# Antibody recognition of an Asticcacaulis MIT domain-containing protein

The target is an MIT domain-containing protein from Asticcacaulis.

Target sequence: MVDQAVNAYNEGIDAEENGRYADACSRYRYAADRFESAIYSLVGQPMQTEEQREGVKAYAEHLQENVDSAKANAREVCGKS

Starting antibody Fv, numbered sequentially along each chain: VH: QVQLVQSGAEVKKPGSSVKVSCKASGGIDSYSRISWVRQAPGQGLEWMGWILPIAGLTNYAQKFQGRVIITADESSNTAYMELNSLKSEDTAVYYCAKGEEQKDKNGPPLLNDFLAIWGQGTMVTVSS VL: DIVLTQTPLSLPVSLGDQASISCRSSQSLLESEDSTYLHWYLQKPGQSPKLLIYKASKRASGVPDRFSGSGSGTDFTLKISRVEAEDLGVYFCSQNYDSDSLTFGAGTKLELK

Modelled complex:
Amino acid sequence: MVDQAVNAYNEGIDAEENGRYADACSRYRYAADRFESAIYSLVGQPMQTEEQREGVKAYAEHLQENVDSAKANAREVCGKS
Amino acid sequence: QVQLVQSGAEVKKPGSSVKVSCKASGGIDSYSRISWVRQAPGQGLEWMGWILPIAGLTNYAQKFQGRVIITADESSNTAYMELNSLKSEDTAVYYCAKGEEQKDKNGPPLLNDFLAIWGQGTMVTVSS
Amino acid sequence: DIVLTQTPLSLPVSLGDQASISCRSSQSLLESEDSTYLHWYLQKPGQSPKLLIYKASKRASGVPDRFSGSGSGTDFTLKISRVEAEDLGVYFCSQNYDSDSLTFGAGTKLELK
């Protein structure tokens, strides 16, 4: 899920830089969806230690920043298509 | 640019274990996977597994499941690969490798999954 | 696992020749219409592998434009328009379509006749 999200996000950047705004819009929305799915899968797993819980929380927050960035990029380019 | 610097060559006996280190000179990126890849003399490349340091998540190739342990120590900016129950077939150069970060115009850098940055390799020889 | 089959396994050339190396995947690496999961590496004698081409067709930083990658789905090609001495070594294709099972081709040795 994260690999798919990252790939889609970068394809969105490439499409936007080349003026392909409809493609960029689609790729950013897909990226946001895959990042959200990755967060859901991550936080659903059992945790063994407090250090592991803190690390998973930090990673989930990092993935949430990527969700927010993908959505912000989508809002910008989807209006241009 | 991050450089990956690995520990020195090792000679081991069958049945023993080896632990190879990989230090990231620019600091370990806890949000970036670190992979281990080996190459037997005159042979191709074989992926062994990766670690995601921030969460301690690992994924091992099926061939190495049960024999390999990949860890990371963020305080020392070092990843480790330990291979247990060594056999002569485990004689190889062991590489650590990772992707580069890509810049995002609206957010934190995103990570590439293809292996852009490689350590210098560590020769492990298993002989009686 | 996704198997990558490289041909030829050995490619003798003269300096200045055009070289072409094939990588065939046991399953499609295509997501939508984009084969972003196929990459090429060069390993020179005594060195670590070095990324040449990523996402099938994109040159890595510092890679000369005589290197080009093409293909999609299952069939991929690396071309060198004019082979130079520093291009000699072993070329590997690699896939990360399934992040749980990264694989490499067996390699193609580019060597002087």

All structures and binding changes described here are computed predictions, not measurements.

1. Changing heavy alanine 55 to leucine and heavy glutamine 102 to arginine is predicted to improve binding. In CDR-H2, leucine keeps alanine's contact with target Val56 and also reaches Tyr59. In CDR-H3, glutamine hydrogen-bonded to target Asn10, whereas arginine lies against Asn10 and Ile13 and forms salt bridges with Asp14 and Glu17. Both the nonpolar contact and the charge pairing plausibly help. This design becomes the running best.

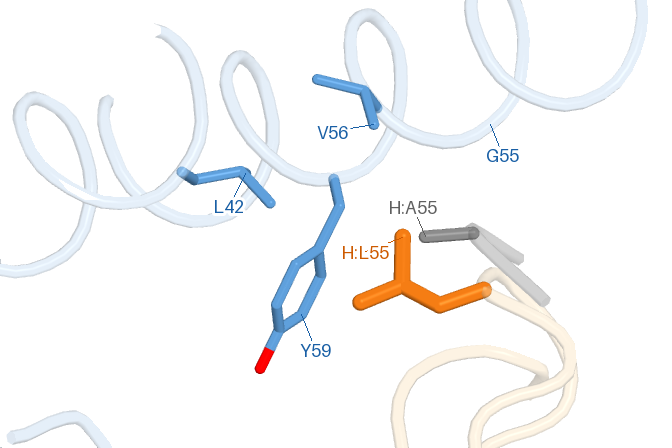
Heavy alanine 55 to leucine near target Leu42, Gly55, Val56 and Tyr59, with the old side chain gray, the new one orange and target residues blue. These views use one predicted model apiece and draw its polar contacts as dashes; the text follows the consensus of the predictions, so the two can differ.

2. With heavy leucine 55 to methionine and heavy proline 109 to valine, computed binding goes down. Methionine retains target Tyr59 but trades Val56 for Leu42. Valine only grazes target His62, where proline had no steady contact. Losing proline's ring may loosen CDR-H3, though either substitution could be responsible. Neither is kept.

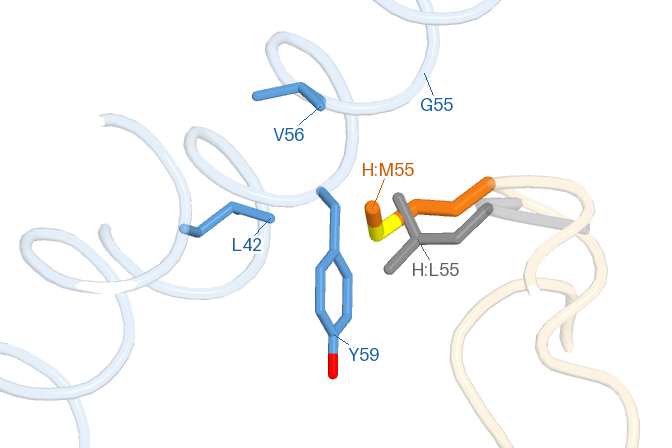
Heavy leucine 55 to methionine beside target Leu42, Gly55, Val56 and Tyr59.

3. Heavy leucine 52 to lysine, together with heavy glycine 107 to phenylalanine, is predicted to be severely damaging. Leucine rested on target Tyr59, and glycine lay just within reach of Tyr9 and Ser69. The variant cannot be placed reliably on the target, so a misplaced charge or a crowded loop is only a conjecture. The running best stands.

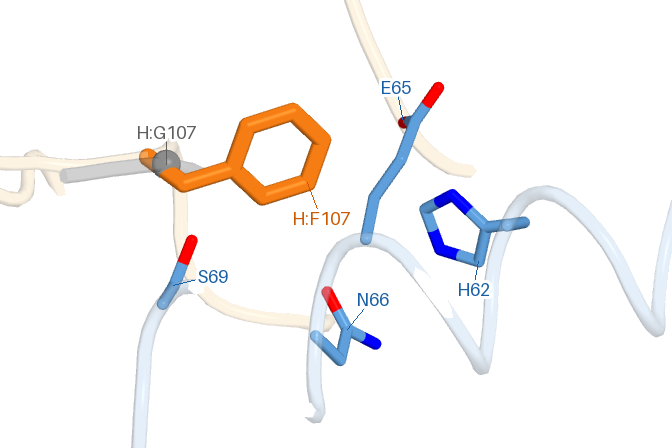
Heavy glycine 107 to phenylalanine, with target His62, Glu65, Asn66 and Ser69.

4. The modelled interaction gets weaker with heavy leucine 110 to tryptophan and light serine 35 to tyrosine. Tryptophan meets target Val6, Phe35 and Asn66, where leucine only brushed Val6 and Asn10. Tyrosine replaces serine's hydrogen bond to target Asn7 with packing, and light Ser99 loses its bond to target Asp3. The added bulk may not repay these polar losses, and both substitutions are dropped.

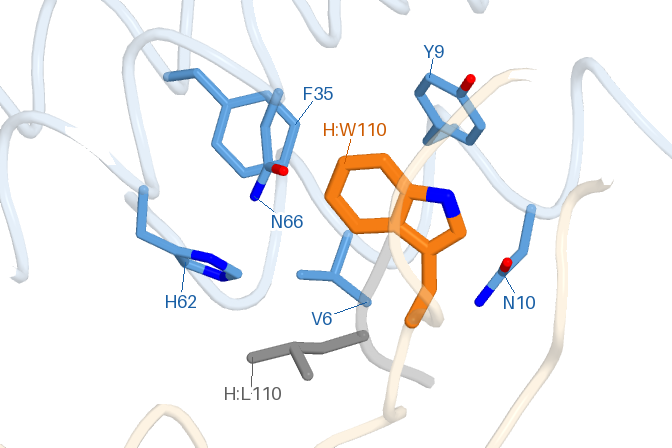
Heavy leucine 110 to tryptophan among target Val6, Tyr9, Asn10, Phe35, His62 and Asn66.

5. Heavy aspartate 104 to threonine with heavy leucine 111 to proline is predicted to strengthen binding. Threonine stays against target Tyr9 but gives up aspartate's hydrogen bonds to Tyr9 and Asn73 and its contact with Ile13. Proline, like leucine, scarcely reaches target Val6. These contacts do not explain the gain, although removing a negative charge near an acidic surface could help. Both substitutions join the running best.

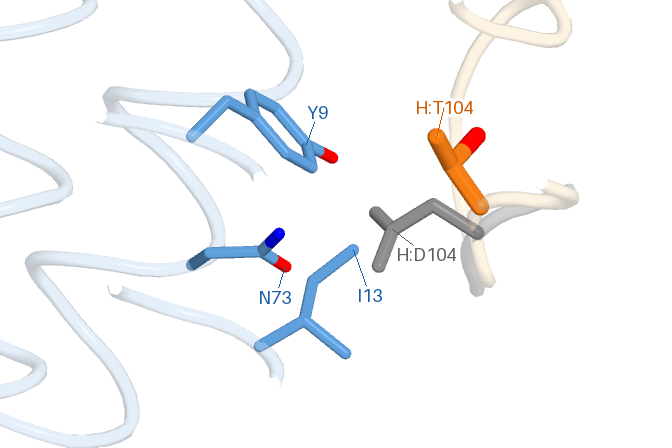
Heavy aspartate 104 to threonine near target Tyr9, Ile13 and Asn73.

6. Computed binding falls sharply with heavy proline 108 to alanine and light tyrosine 37 to glutamine. Proline sat against target His62 and Glu65, while alanine only skims Glu65 and Asn66. Glutamine loses tyrosine's hydrogen bond and packing with target Asn7. Heavy Asn106 also lets go of target Ser69, suggesting a disturbed CDR-H3. The pair is discarded.

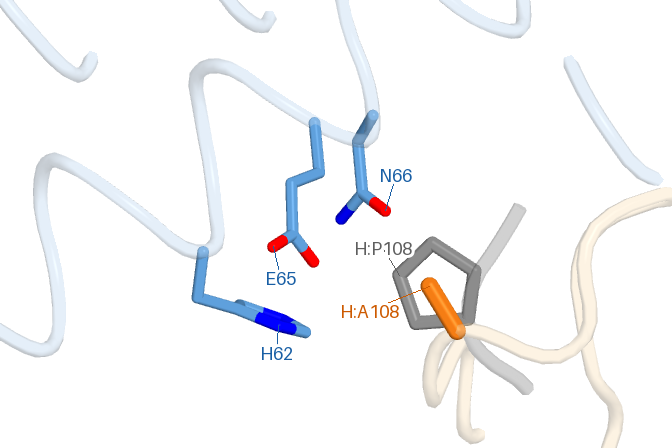
Heavy proline 108 to alanine beside target His62, Glu65 and Asn66.

7. Heavy proline 109 to valine, now with light aspartate 34 to leucine, is predicted to impair binding. Valine gains contact with target Tyr9. Leucine removes a negative charge near target Glu11 and settles against Arg27 and Tyr30. However, heavy Asn106 loses its hydrogen bond to target Ser69. As in round 2, proline may matter for loop shape despite making no steady contact. Neither substitution is retained.

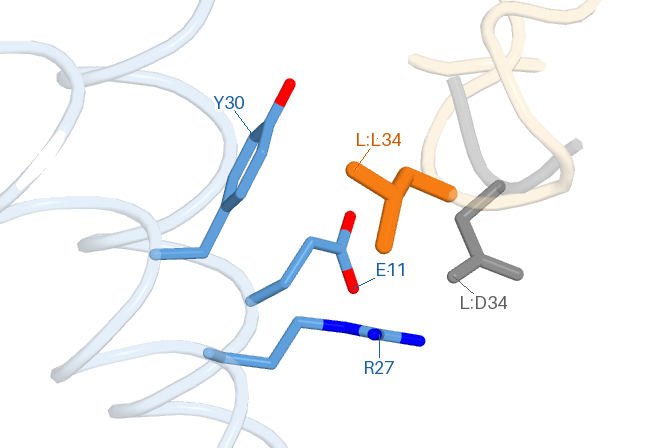
Light aspartate 34 to leucine, with target Glu11, Arg27 and Tyr30.

8. The combination of heavy tyrosine 31 to leucine and light lysine 55 to tyrosine is predicted to weaken binding greatly. In CDR-H1, leucine still meets target Tyr59 and His62, but without an aromatic face. In CDR-L2, tyrosine lies against target Asn7 in place of lysine's hydrogen bond. Heavy Pro108 also loses target His62, which may reflect a poorer fit there. The running best is unchanged.

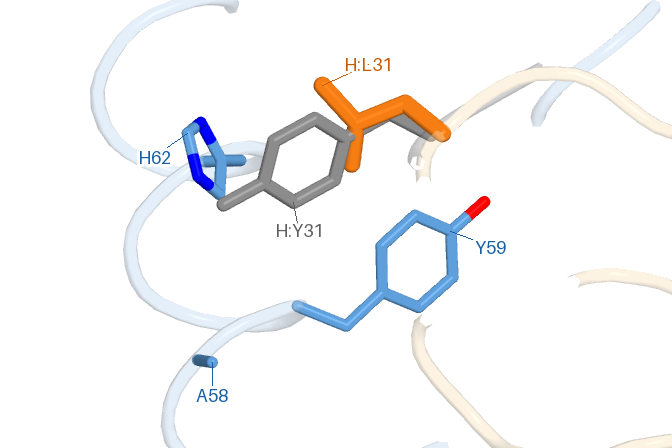
Heavy tyrosine 31 to leucine near target Ala58, Tyr59 and His62.

9. With heavy arginine 33 to leucine and heavy proline 108 to arginine, the modelled interaction gets much weaker. Leucine forfeits the salt bridge to target Asp3. The new arginine hydrogen-bonds to target His62 and pairs with Glu65, both formerly contacted by proline, but heavy Asn106 again leaves target Ser69. A new salt bridge apparently cannot offset losing both the old one and the rigid proline. Both substitutions are set aside.

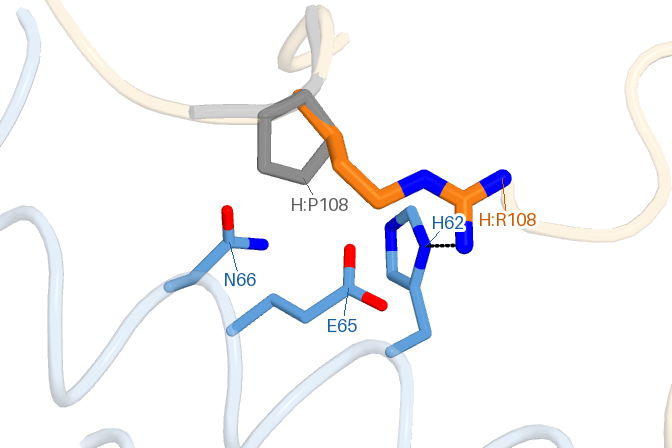
Heavy proline 108 to arginine beside target His62, Glu65 and Asn66.

10. Heavy threonine 104 to valine plus heavy glycine 107 to valine is predicted to be highly damaging. Position 104 shifts from target Tyr9 to Ile13. Heavy Val107 makes a backbone hydrogen bond to target Ser69, which glycine hardly touched, but heavy Asn106 loses its own bond there and heavy Leu110 leaves target Tyr9. The loop may need a backbone shape that glycine adopts more readily. Neither valine is kept.

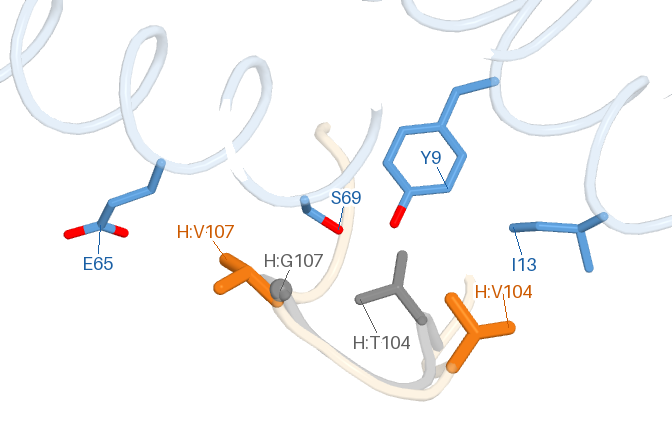
Heavy glycine 107 to valine and heavy threonine 104 to valine, with target Tyr9, Ile13, Glu65 and Ser69.

11. Returning heavy proline 111 to leucine while changing light lysine 55 to serine is predicted to be tolerated, leaving binding about the same. Position 111 remains at the fringe of target Val6. Serine loses the hydrogen bond to target Asn7, while light Glu33 gains a backbone bond to target Arg27. Lysine's bond thus seems dispensable, unless other changes compensate. The running best keeps proline and lysine.

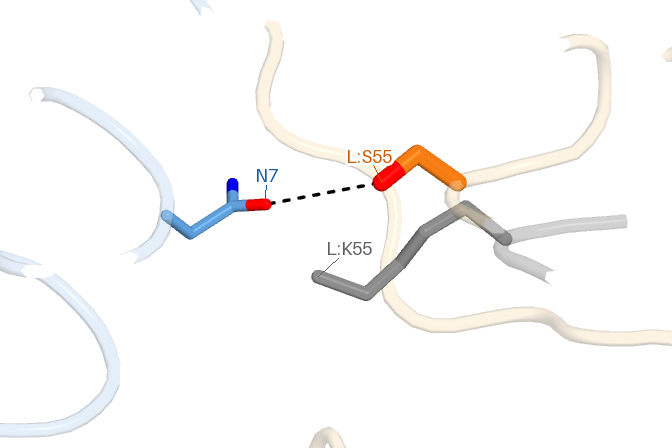
Light lysine 55 to serine near target Asn7.

12. Computed binding goes down steeply with heavy leucine 55 to valine and heavy lysine 103 to tyrosine. Leucine spans target Leu42, Val56 and Tyr59 in the running best, but the shorter valine reaches only Tyr59. Position 103 just brushes target Ile13 either way. Lost nonpolar contact is a likely cause, though removing a positive charge could contribute. The pair is not carried forward.

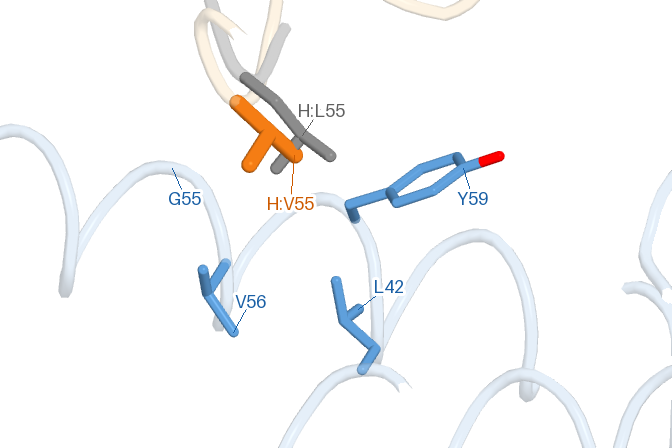
Heavy leucine 55 to valine beside target Leu42, Gly55, Val56 and Tyr59.

13. Heavy isoleucine 54 to valine with light tyrosine 37 to glutamine is predicted to be advantageous. Valine keeps target Tyr59 and releases Ala58. Glutamine again gives up tyrosine's hydrogen bond and packing with target Asn7, while light Ser99 regains its bond to target Asp3. The contacts offer no clear reason for the gain, but glutamine's presence here points to the loss of heavy Pro108 as the likelier problem in round 6. This becomes the running best.

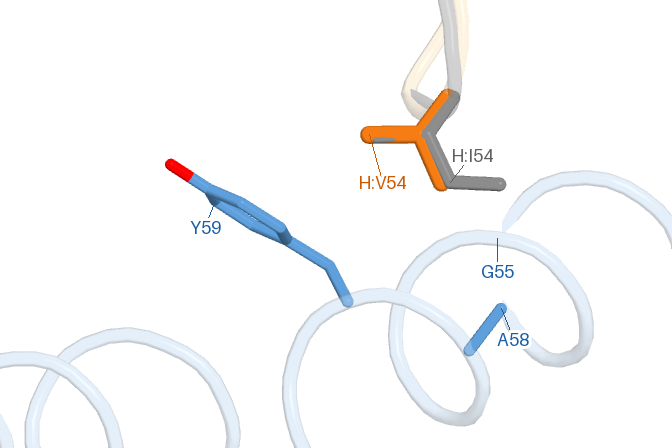
Heavy isoleucine 54 to valine near target Gly55, Ala58 and Tyr59.

14. Heavy arginine 102 to valine and heavy glycine 107 to asparagine are together predicted to impair binding severely. Valine merely rests on target Asn10, losing arginine's hydrogen bond to that residue's backbone, its contact with Ile13 and its salt bridges to Asp14 and Glu17. The new asparagine bonds to target Ser69, but heavy Asn106 loses its bonds to target Tyr9 and Ser69. Lost charge pairing and a reshaped loop may both count. Both substitutions are dropped.

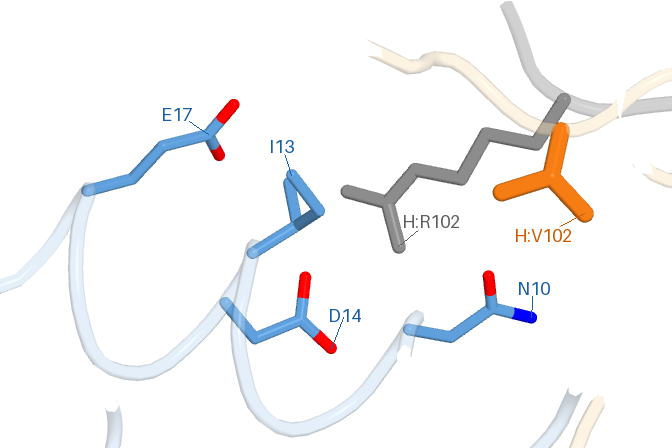
Heavy arginine 102 to valine, with target Asn10, Ile13, Asp14 and Glu17.

15. Computed binding hardly moves with heavy aspartate 113 to serine and light aspartate 98 to serine. The first removes a like charge near target Asp3, and the second has no steady target contact before or after. Light Ser99 loses its hydrogen bond to target Asp3, perhaps cancelling any relief of repulsion. The running best retains both aspartates.

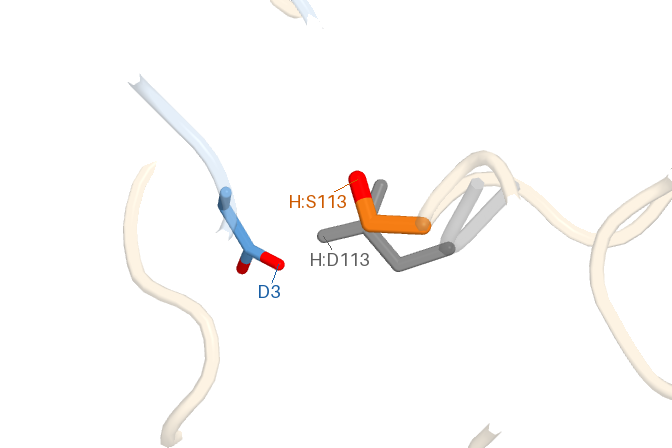
Heavy aspartate 113 to serine near target Asp3.

16. The modelled interaction gets far weaker with heavy tyrosine 31 to threonine and heavy leucine 55 to alanine. Threonine still contacts target Tyr59 and His62, but with a smaller surface. Alanine makes only glancing contacts where leucine covered target Leu42, Gly55, Val56 and Tyr59. Shrinking both side chains probably leaves this patch underfilled, and neither is kept.

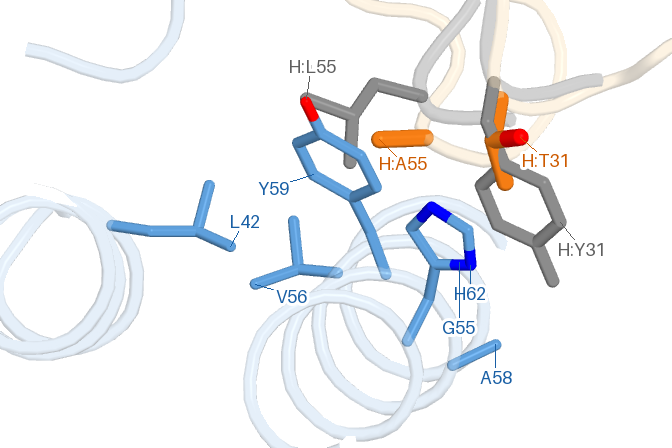
Heavy leucine 55 to alanine and heavy tyrosine 31 to threonine, with target Leu42, Gly55, Val56, Ala58, Tyr59 and His62.

The best design overall comes from round 13. It carries heavy Val54, Leu55, Arg102, Thr104 and Pro111 and light Gln37, and is predicted to bind far better than the start, with a confidently modelled interface.

Final sequence: VH: QVQLVQSGAEVKKPGSSVKVSCKASGGIDSYSRISWVRQAPGQGLEWMGWILPVLGLTNYAQKFQGRVIITADESSNTAYMELNSLKSEDTAVYYCAKGEERKTKNGPPLPNDFLAIWGQGTMVTVSS VL: DIVLTQTPLSLPVSLGDQASISCRSSQSLLESEDSTQLHWYLQKPGQSPKLLIYKASKRASGVPDRFSGSGSGTDFTLKISRVEAEDLGVYFCSQNYDSDSLTFGAGTKLELK

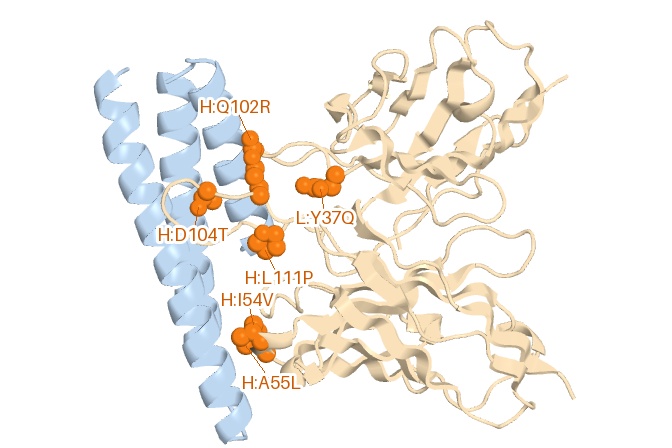
The final complex, with the target pale blue, the antibody pale orange and side chains that differ from the start as orange spheres.

Because every round pairs two substitutions, preferences at single positions are inferences. Around target Tyr59, the predictions favor close nonpolar packing: an aromatic ring at heavy 31, leucine at heavy 52, a compact valine at heavy 54, and leucine at heavy 55, long enough to reach target Leu42 and Val56.

At the target's acidic sites they favor positive side chains. Heavy Arg102 pairs with target Asp14 and Glu17, and heavy Arg33 with target Asp3. Heavy Lys105 against target Glu16 and Glu76, and light Lys58 against target Asp14, fit this pattern but are never varied. Target Arg27 is met by the acidic light Glu33 and Asp34.

In CDR-H3, the predictions favor a neutral, polar threonine at heavy 104 and retention of heavy Gly107, Pro108 and Pro109, which probably position heavy Asn106 to hydrogen-bond with target Tyr9, Ser69 and Asn73. They argue against replacing that glycine or those prolines, removing either arginine, shrinking heavy 31 or 55, or adding aromatic bulk at heavy 110 and light 35 merely to gain contact.